# Designing a minibinder for a Mucilaginibacter NTF2 fold domain-containing protein

Target sequence: MPANEVKAYVTAGLNGQKQYPRKYPVSPIKITDEKSFVKAAEAALFPVYGEKKIKAERPYTVGNADCYWLMTGHLWSDLGGVFYIMINAKTGQVIYLTHGK

Starting binder: SEERREQRRVRRAAIEALLEVARELKGSASQARRHRQLFWLLIVKRADGPGDDDEDEDSRALRRRTRKMSPAEFKEFLIRHLEALLAEDDADDD

This is the structural model for those sequences.
Amino acid sequence: MPANEVKAYVTAGLNGQKQYPRKYPVSPIKITDEKSFVKAAEAALFPVYGEKKIKAERPYTVGNADCYWLMTGHLWSDLGGVFYIMINAKTGQVIYLTHGK
Amino acid sequence: SEERREQRRVRRAAIEALLEVARELKGSASQARRHRQLFWLLIVKRADGPGDDDEDEDSRALRRRTRKMSPAEFKEFLIRHLEALLAEDDADDD
Repeated sequence: MPANEVKAYVTAGLNGQKQYPRKYPVSPIKITDEKSFVKAAEAALFPVYGEKKIKAERPYTVGNADCYWLMTGHLWSDLGGVFYIMINAKTGQVIYLTHGK
Repeated sequence: SEERREQRRVRRAAIEALLEVARELKGSASQARRHRQLFWLLIVKRADGPGDDDEDEDSRALRRRTRKMSPAEFKEFLIRHLEALLAEDDADDD
């Protein structure tokens, strides 16, 4: 993901948390690279949206800036939407989590 | 209130970041898809938890309009819409 797009996705996640605050879990999985981040992201997404639904949105798009790691699904059709998740890897705190319609 | 001002500041920062990206779009289908997702994430209010769907009518209409646009149409709309949102935010400042 290009650096300017990563910045926009991070600010969108921070905006989402500010506009629609919710209590999100803290990831027990230590995030040190893309692979560990994907595991942490799926573990947070699966209980909320279902494993089948989230895996159907592969291949994932991953971005990272500083402590923020974010992931979005792939939109296979013109209908519906995809997931978005952002985690602060320093604390493990899920910052924002949503799915489009 | 101070919380409301912070909400506006954070939203404005997100709009500015998306506008910067939008001005660099080349009009490819893949770029348009990603920026459509960002626009919907930023602008379209969502019910995103179990058992709640309270997206307002303006947001639904906007999603329907933008979903039908070609990549070139979406780029032009995106720049114009975001500039309008920034102008409205400026006008609301005290």

All structures here are modeled, so read every effect on binding as a prediction rather than a measurement.

## Round 1: R11N + L41E

Carrying R11N + L41E, the binder is predicted to attach far less firmly, and no reliable pose emerges. In the starting design, our first baseline, R11 has a backbone hydrogen bond with target N15, and L41 rests against target A12, Y84 and Y96. Burying a charge among those side chains is probably costly, although R11N may share the blame. The baseline stays.

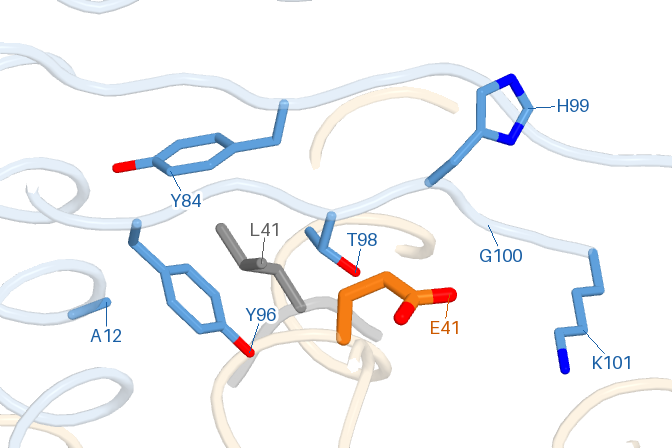
L41E near target A12, Y84 and Y96, with the old side chain gray, the new one orange and target residues blue. These views use one predicted model apiece and draw its polar contacts as dashes; only those that persist from model to model count as bonds in the text.

## Round 2: L41F

In the prediction, L41F appears roughly neutral for binding. The ring keeps target Y84 but trades A12 and Y96 for V82 and T98. One set of contacts seems simply to replace another, and leucine stays.

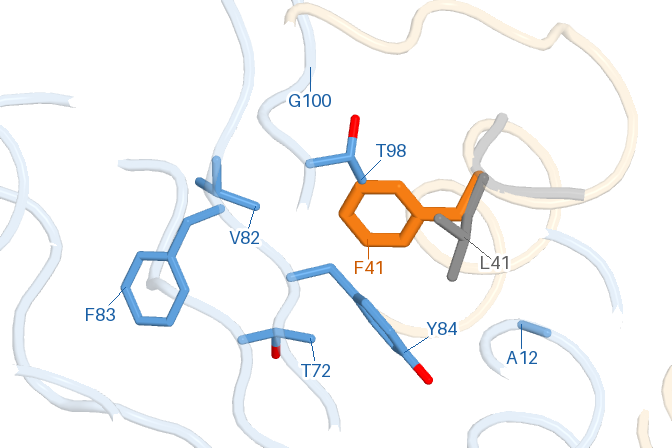
L41F with target A12, V82, Y84 and T98.

## Round 3: D48I

Our model estimates that D48I leaves binding about the same. The loop aspartate loses its salt bridge with target R22 and its hydrogen bonds to R22 and T98, and isoleucine finds no lasting partner. Binder D52 now pairs with R22, which may compensate. The change is dropped.

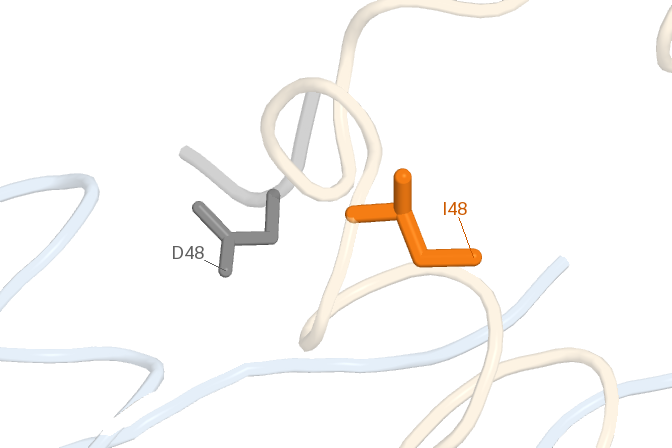
D48I, with the old binder laid onto the new pose and no target residue near enough to draw.

## Round 4: A14V + D53E

The A14V + D53E pair sharply reduces predicted affinity, leaving no trustworthy pose. In the baseline, A14 on helix 1 sits against target T11 and N15, while loop residue D53 pairs with target K101. Glutamate keeps the charge, so crowding by the branched valine is the likelier cause, though unproven. Neither change is kept.

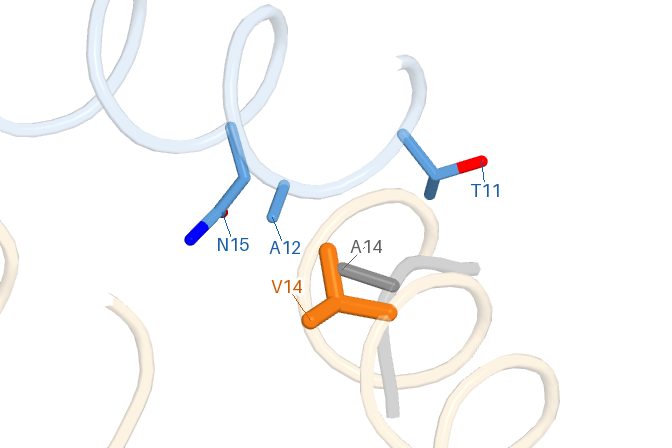
A14V beside target T11, A12 and N15.

## Round 5: L41M

L41M likely favors complex formation and becomes the baseline. Methionine touches the same target residues as leucine: A12, Y84 and Y96. Binder Q37, a turn away on helix 2, gains contacts with target Y9 and T72 and a hydrogen bond to the F83 backbone. The flexible, unbranched side chain may let the helix settle more closely.

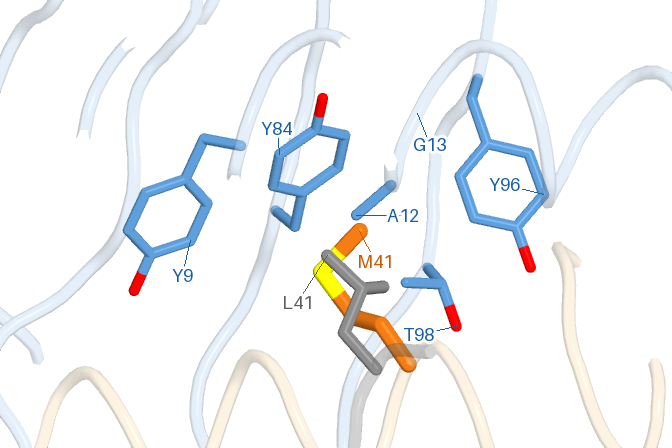
L41M among target A12, Y84 and Y96.

## Round 6: D53N

With D53N, the binder is expected to attach about as firmly as before. Aspartate only grazes target K101 in this baseline, whereas asparagine lies against it and makes a backbone hydrogen bond. Extra contact with the target's last residue, which may be mobile, seems worth little. Aspartate stays.

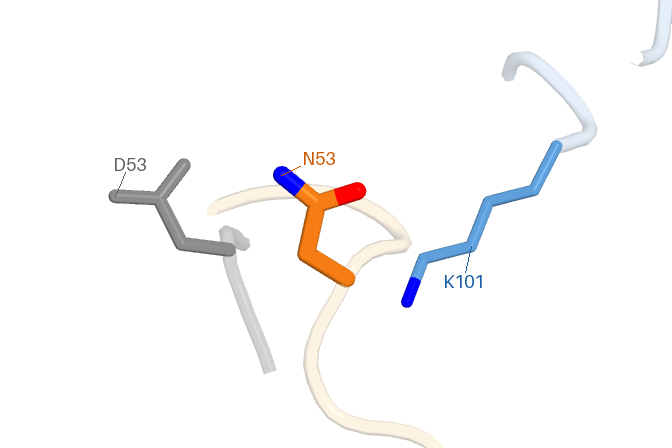
D53N next to target K101.

## Round 7: V21R

V21R appears to compromise modeled binding severely. Arginine keeps valine's contacts with target N4 and E5 and even adds a salt bridge to E5. However, binder Q37 loses its hold on target Y9. The long side chain may prop the helices away from the target, at a cost the new ion pair cannot repay. The change is rejected.

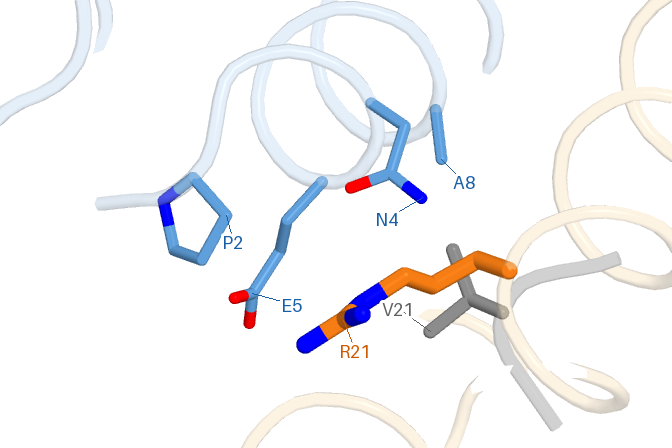
V21R beside target N4, E5 and A8.

## Round 8: V10H + D52W

Our model estimates that V10H + D52W diminishes binding. Histidine adds target L14 to valine's partners, N15 and K18. Tryptophan replaces a loop aspartate that only brushes target R22, and reaches target K53, H99 and K101. Meanwhile binder Q37 loses target Y9 and T72, which may outweigh these gains. Either change could be responsible, and both are dropped.

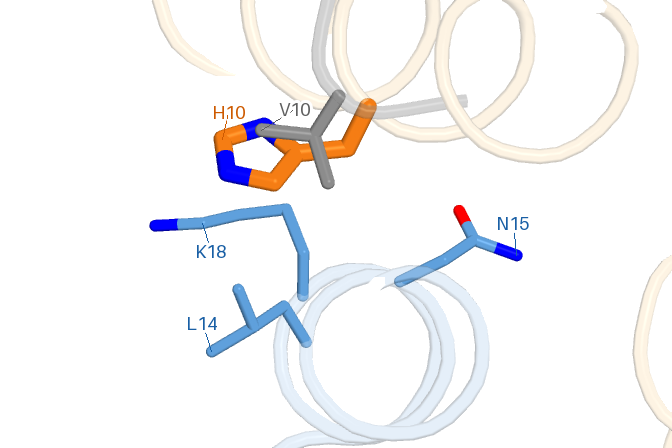
V10H with target L14, N15 and K18.

## Round 9: A14R

The A14R substitution greatly reduces predicted affinity, and the complex has no dependable pose. Alanine's methyl group fits against T11 and N15 on the target helix. Together with round 4, this suggests there is little room for anything larger. Alanine stays.

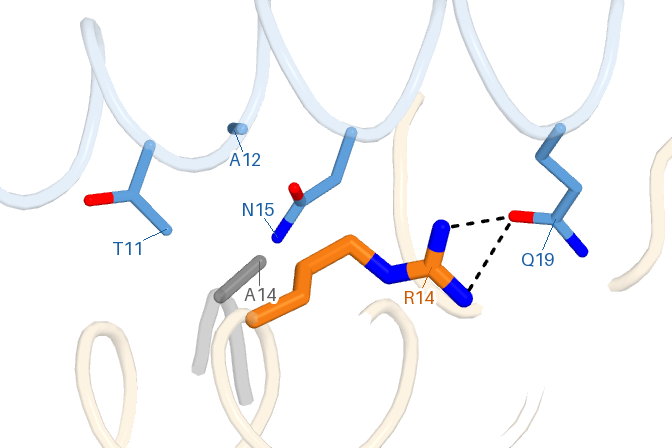
A14R facing target T11, A12 and N15.

## Round 10: F39L + R46K

F39L + R46K likely favors complex formation, and both enter the baseline. Binder position 39 has no consistent target contact before or after. In the loop, R46 only skims target Y20, whereas lysine lies against it and hydrogen-bonds to target T98, despite the nearby positive charge of target R22. Lysine offers the more visible explanation, but F39L could act through the binder's own fold.

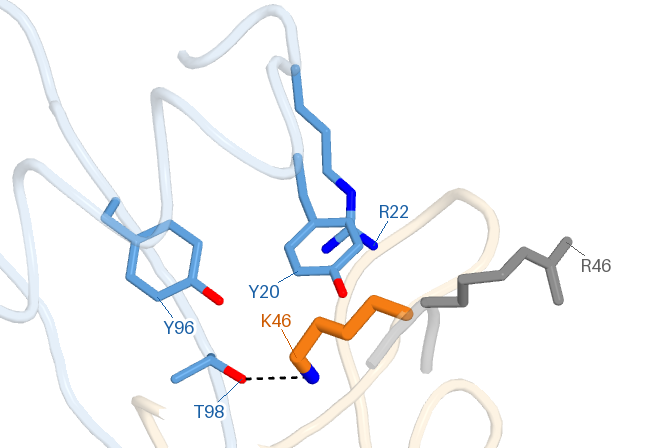
R46K with target Y20, R22, Y96 and T98.

## Round 11: V21A

Carrying V21A, the binder is predicted to attach more firmly, so this becomes the baseline. Valine touches target N4 and A8, and alanine touches only N4. Elsewhere, binder Q31 gains a hydrogen bond to target E5 and binder D53 a salt bridge to target K53, though binder E24 loses its bond to N4. As round 7 also suggests, less bulk here may allow better seating.

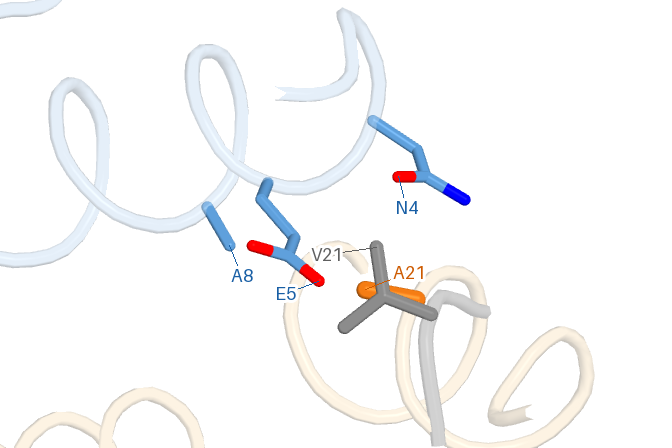
V21A near target N4, E5 and A8.

## Round 12: M41A

By the prediction, M41A appears to compromise binding heavily. Alanine loses methionine's contacts with target A12, Y84 and Y96. The pose shifts, and binder Q37 loses its hydrogen bond to target Y9 and its contact with T72. Shrinking this side chain probably empties a hydrophobic pocket that positions helix 2. Methionine stays.

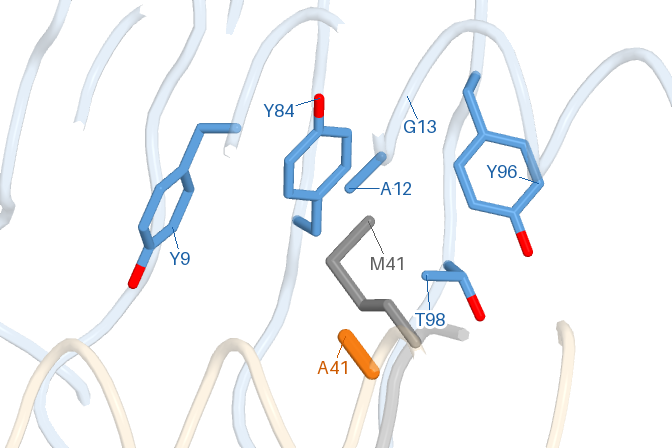
M41A with target A12, Y84 and Y96.

## Round 13: Q37L

Our model estimates that Q37L greatly diminishes binding, with no credible pose remaining. Glutamine lies against target Y9 and T72 while hydrogen-bonding to Y9 and the F83 backbone. Leucine is similar in size, but its side chain cannot form those bonds, which probably explains the loss. Glutamine stays.

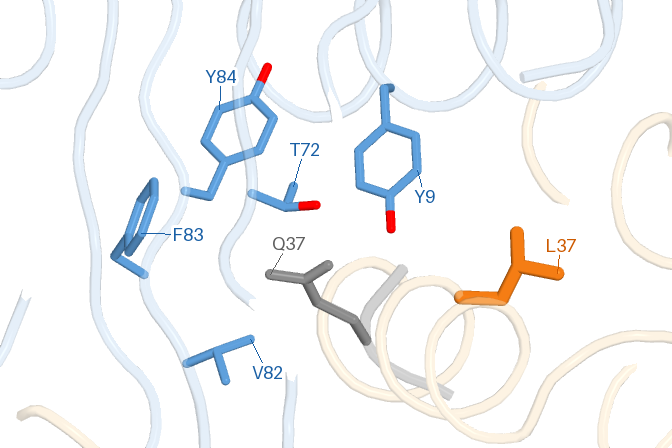
Q37L, with the variant laid onto the earlier pose, near target Y9, T72 and F83.

## Round 14: M41I + E55T

The M41I + E55T pair markedly lowers predicted affinity and is discarded. Isoleucine keeps only Y84 of methionine's target partners, and threonine gives up the loop glutamate's contact with target K101. Binder Q37 also loses target T72 and F83. Isoleucine branches next to the backbone and may fill the pocket poorly, but its effect cannot be separated from that of E55T.

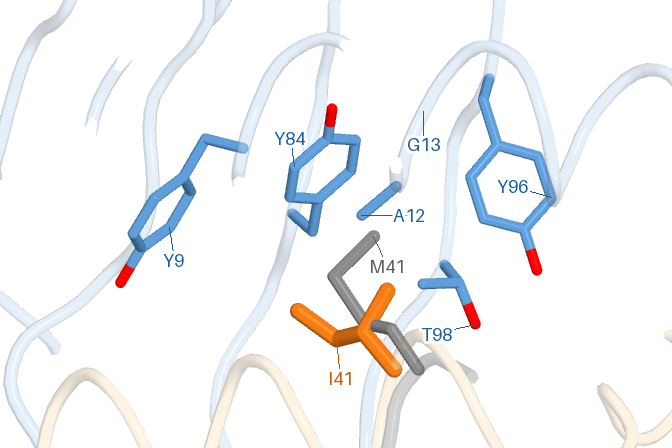
M41I among target A12, Y84 and Y96.

## Round 15: K45L

K45L likely disfavors complex formation strongly, and yields no convincing pose. The baseline lysine, in the loop after helix 2, rests on target Y20. Its long chain and charged tip may suit an aromatic ring better than leucine does, but this contact alone hardly explains so large a loss. Lysine stays.

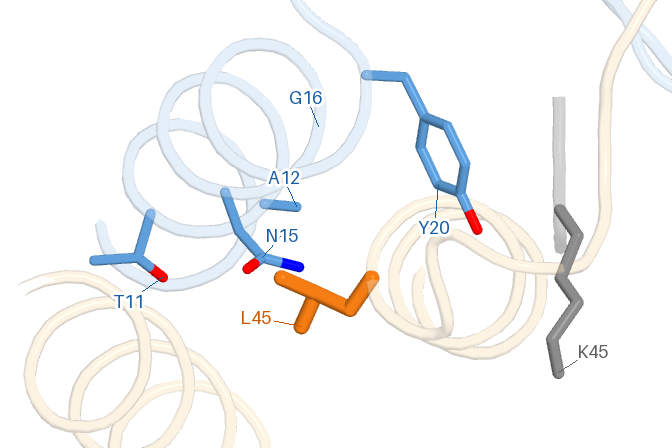
K45L, with the variant laid onto the earlier pose, near target N15 and Y20.

## Round 16: D48Y

With D48Y, the binder is expected to attach much less firmly. Aspartate now only brushes target R22, and tyrosine makes glancing contact with R22, L97 and T98. The visible losses lie next door: binder K46 leaves target Y96, and binder A47 loses its backbone hydrogen bond with R22. Since isoleucine is tolerated on an earlier baseline, the larger ring may be disturbing the loop. The change is dropped.

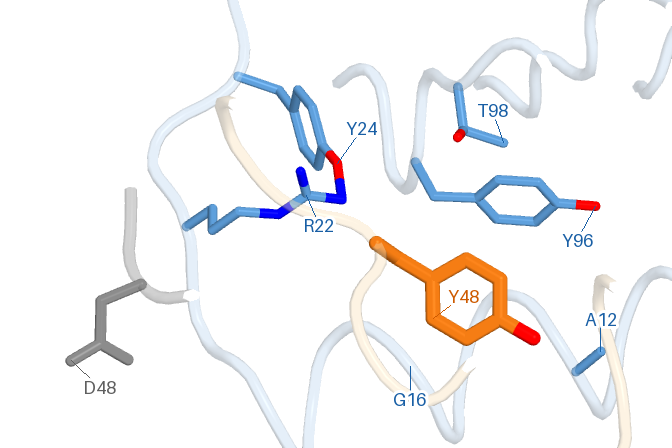
D48Y, with the old binder laid onto the new pose, near target R22, Y96 and T98.

## Round 17: V10N

V10N appears to weaken modeled binding. Asparagine keeps target K18 but loses valine's contact with N15. Binder E6 and Q7 gain polar bonds to K18, yet the backbone bonds from binder A47 and G49 to target R22 disappear. In line with round 8, a compact nonpolar side chain seems to suit this spot. Valine stays.

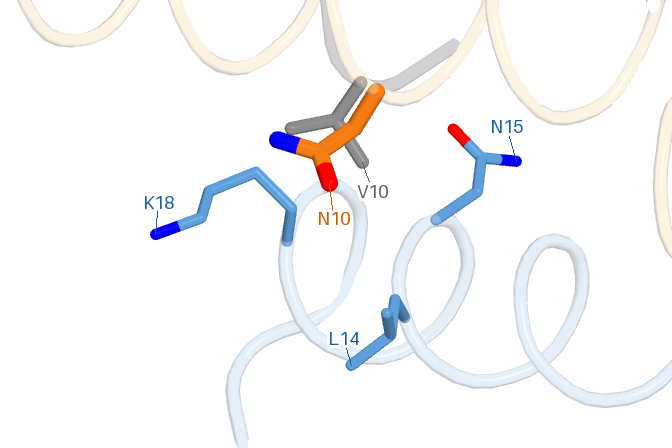
V10N beside target L14, N15 and K18.

## Round 18: E6R + K46R

Our model estimates that E6R + K46R diminishes binding substantially. Glutamate lies against target K18, and arginine puts a like charge there. At binder position 46, arginine keeps target Y20 but loses lysine's contact with Y96 and its hydrogen bond to the L97 backbone. Repulsion and a poorer loop fit could both contribute, and neither change is kept.

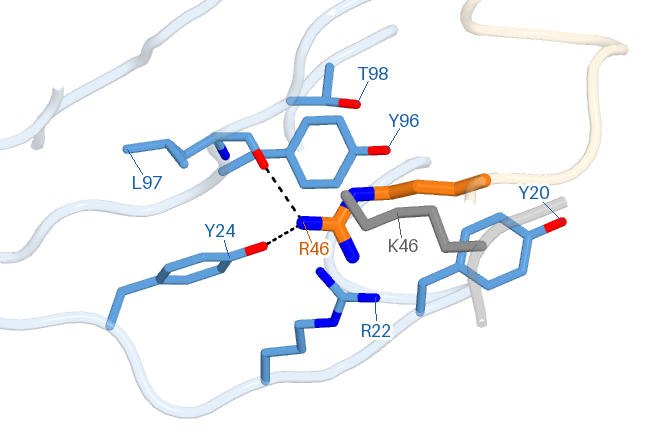
K46R with target Y20, R22, Y96 and L97.

## The resulting design

The best design is the round 11 baseline, carrying V21A + F39L + L41M + R46K. It is predicted to bind far better than the start, and its interface is modeled with confidence.

Final binder: SEERREQRRVRRAAIEALLEAARELKGSASQARRHRQLLWMLIVKKADGPGDDDEDEDSRALRRRTRKMSPAEFKEFLIRHLEALLAEDDADDD

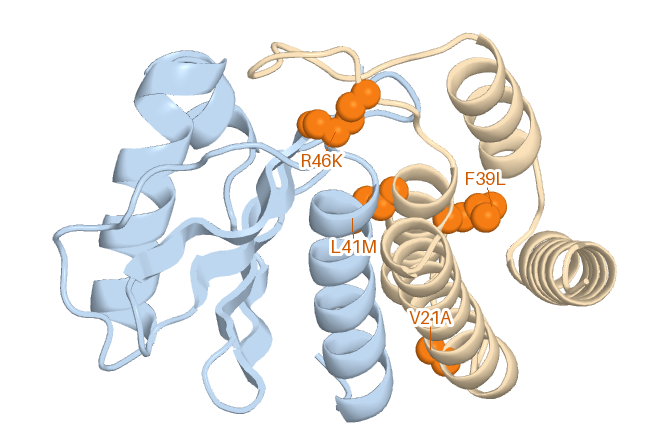
The whole final complex, with the target pale blue, the binder pale orange and side chains that differ from the start as orange spheres.

## What this target wants

On binder helix 2, the predictions favor a long, flexible hydrophobic residue at position 41, with methionine the best of those tried against target A12, Y84 and Y96. They also favor glutamine at 37, which hydrogen-bonds to target Y9 and the F83 backbone.

Along binder helix 1, they favor compact nonpolar side chains: valine at 10 against target N15 and K18, alanine at 14 against T11 and N15, and alanine at 21 against N4. In the binder's loop, they favor lysine at 45 on target Y20 and, less certainly, lysine at 46 reaching Y96 and L97. Binder positions 48 and 53 each tolerate some change.

The predictions argue against bulk at binder positions 14 and 21, a small residue at 41, a nonpolar replacement at 37 and tyrosine at 48. Paired changes also caution against a charged residue or isoleucine at 41 and a positive charge facing target K18. A new contact seems to help little if it disturbs the fit around binder Q37 and M41.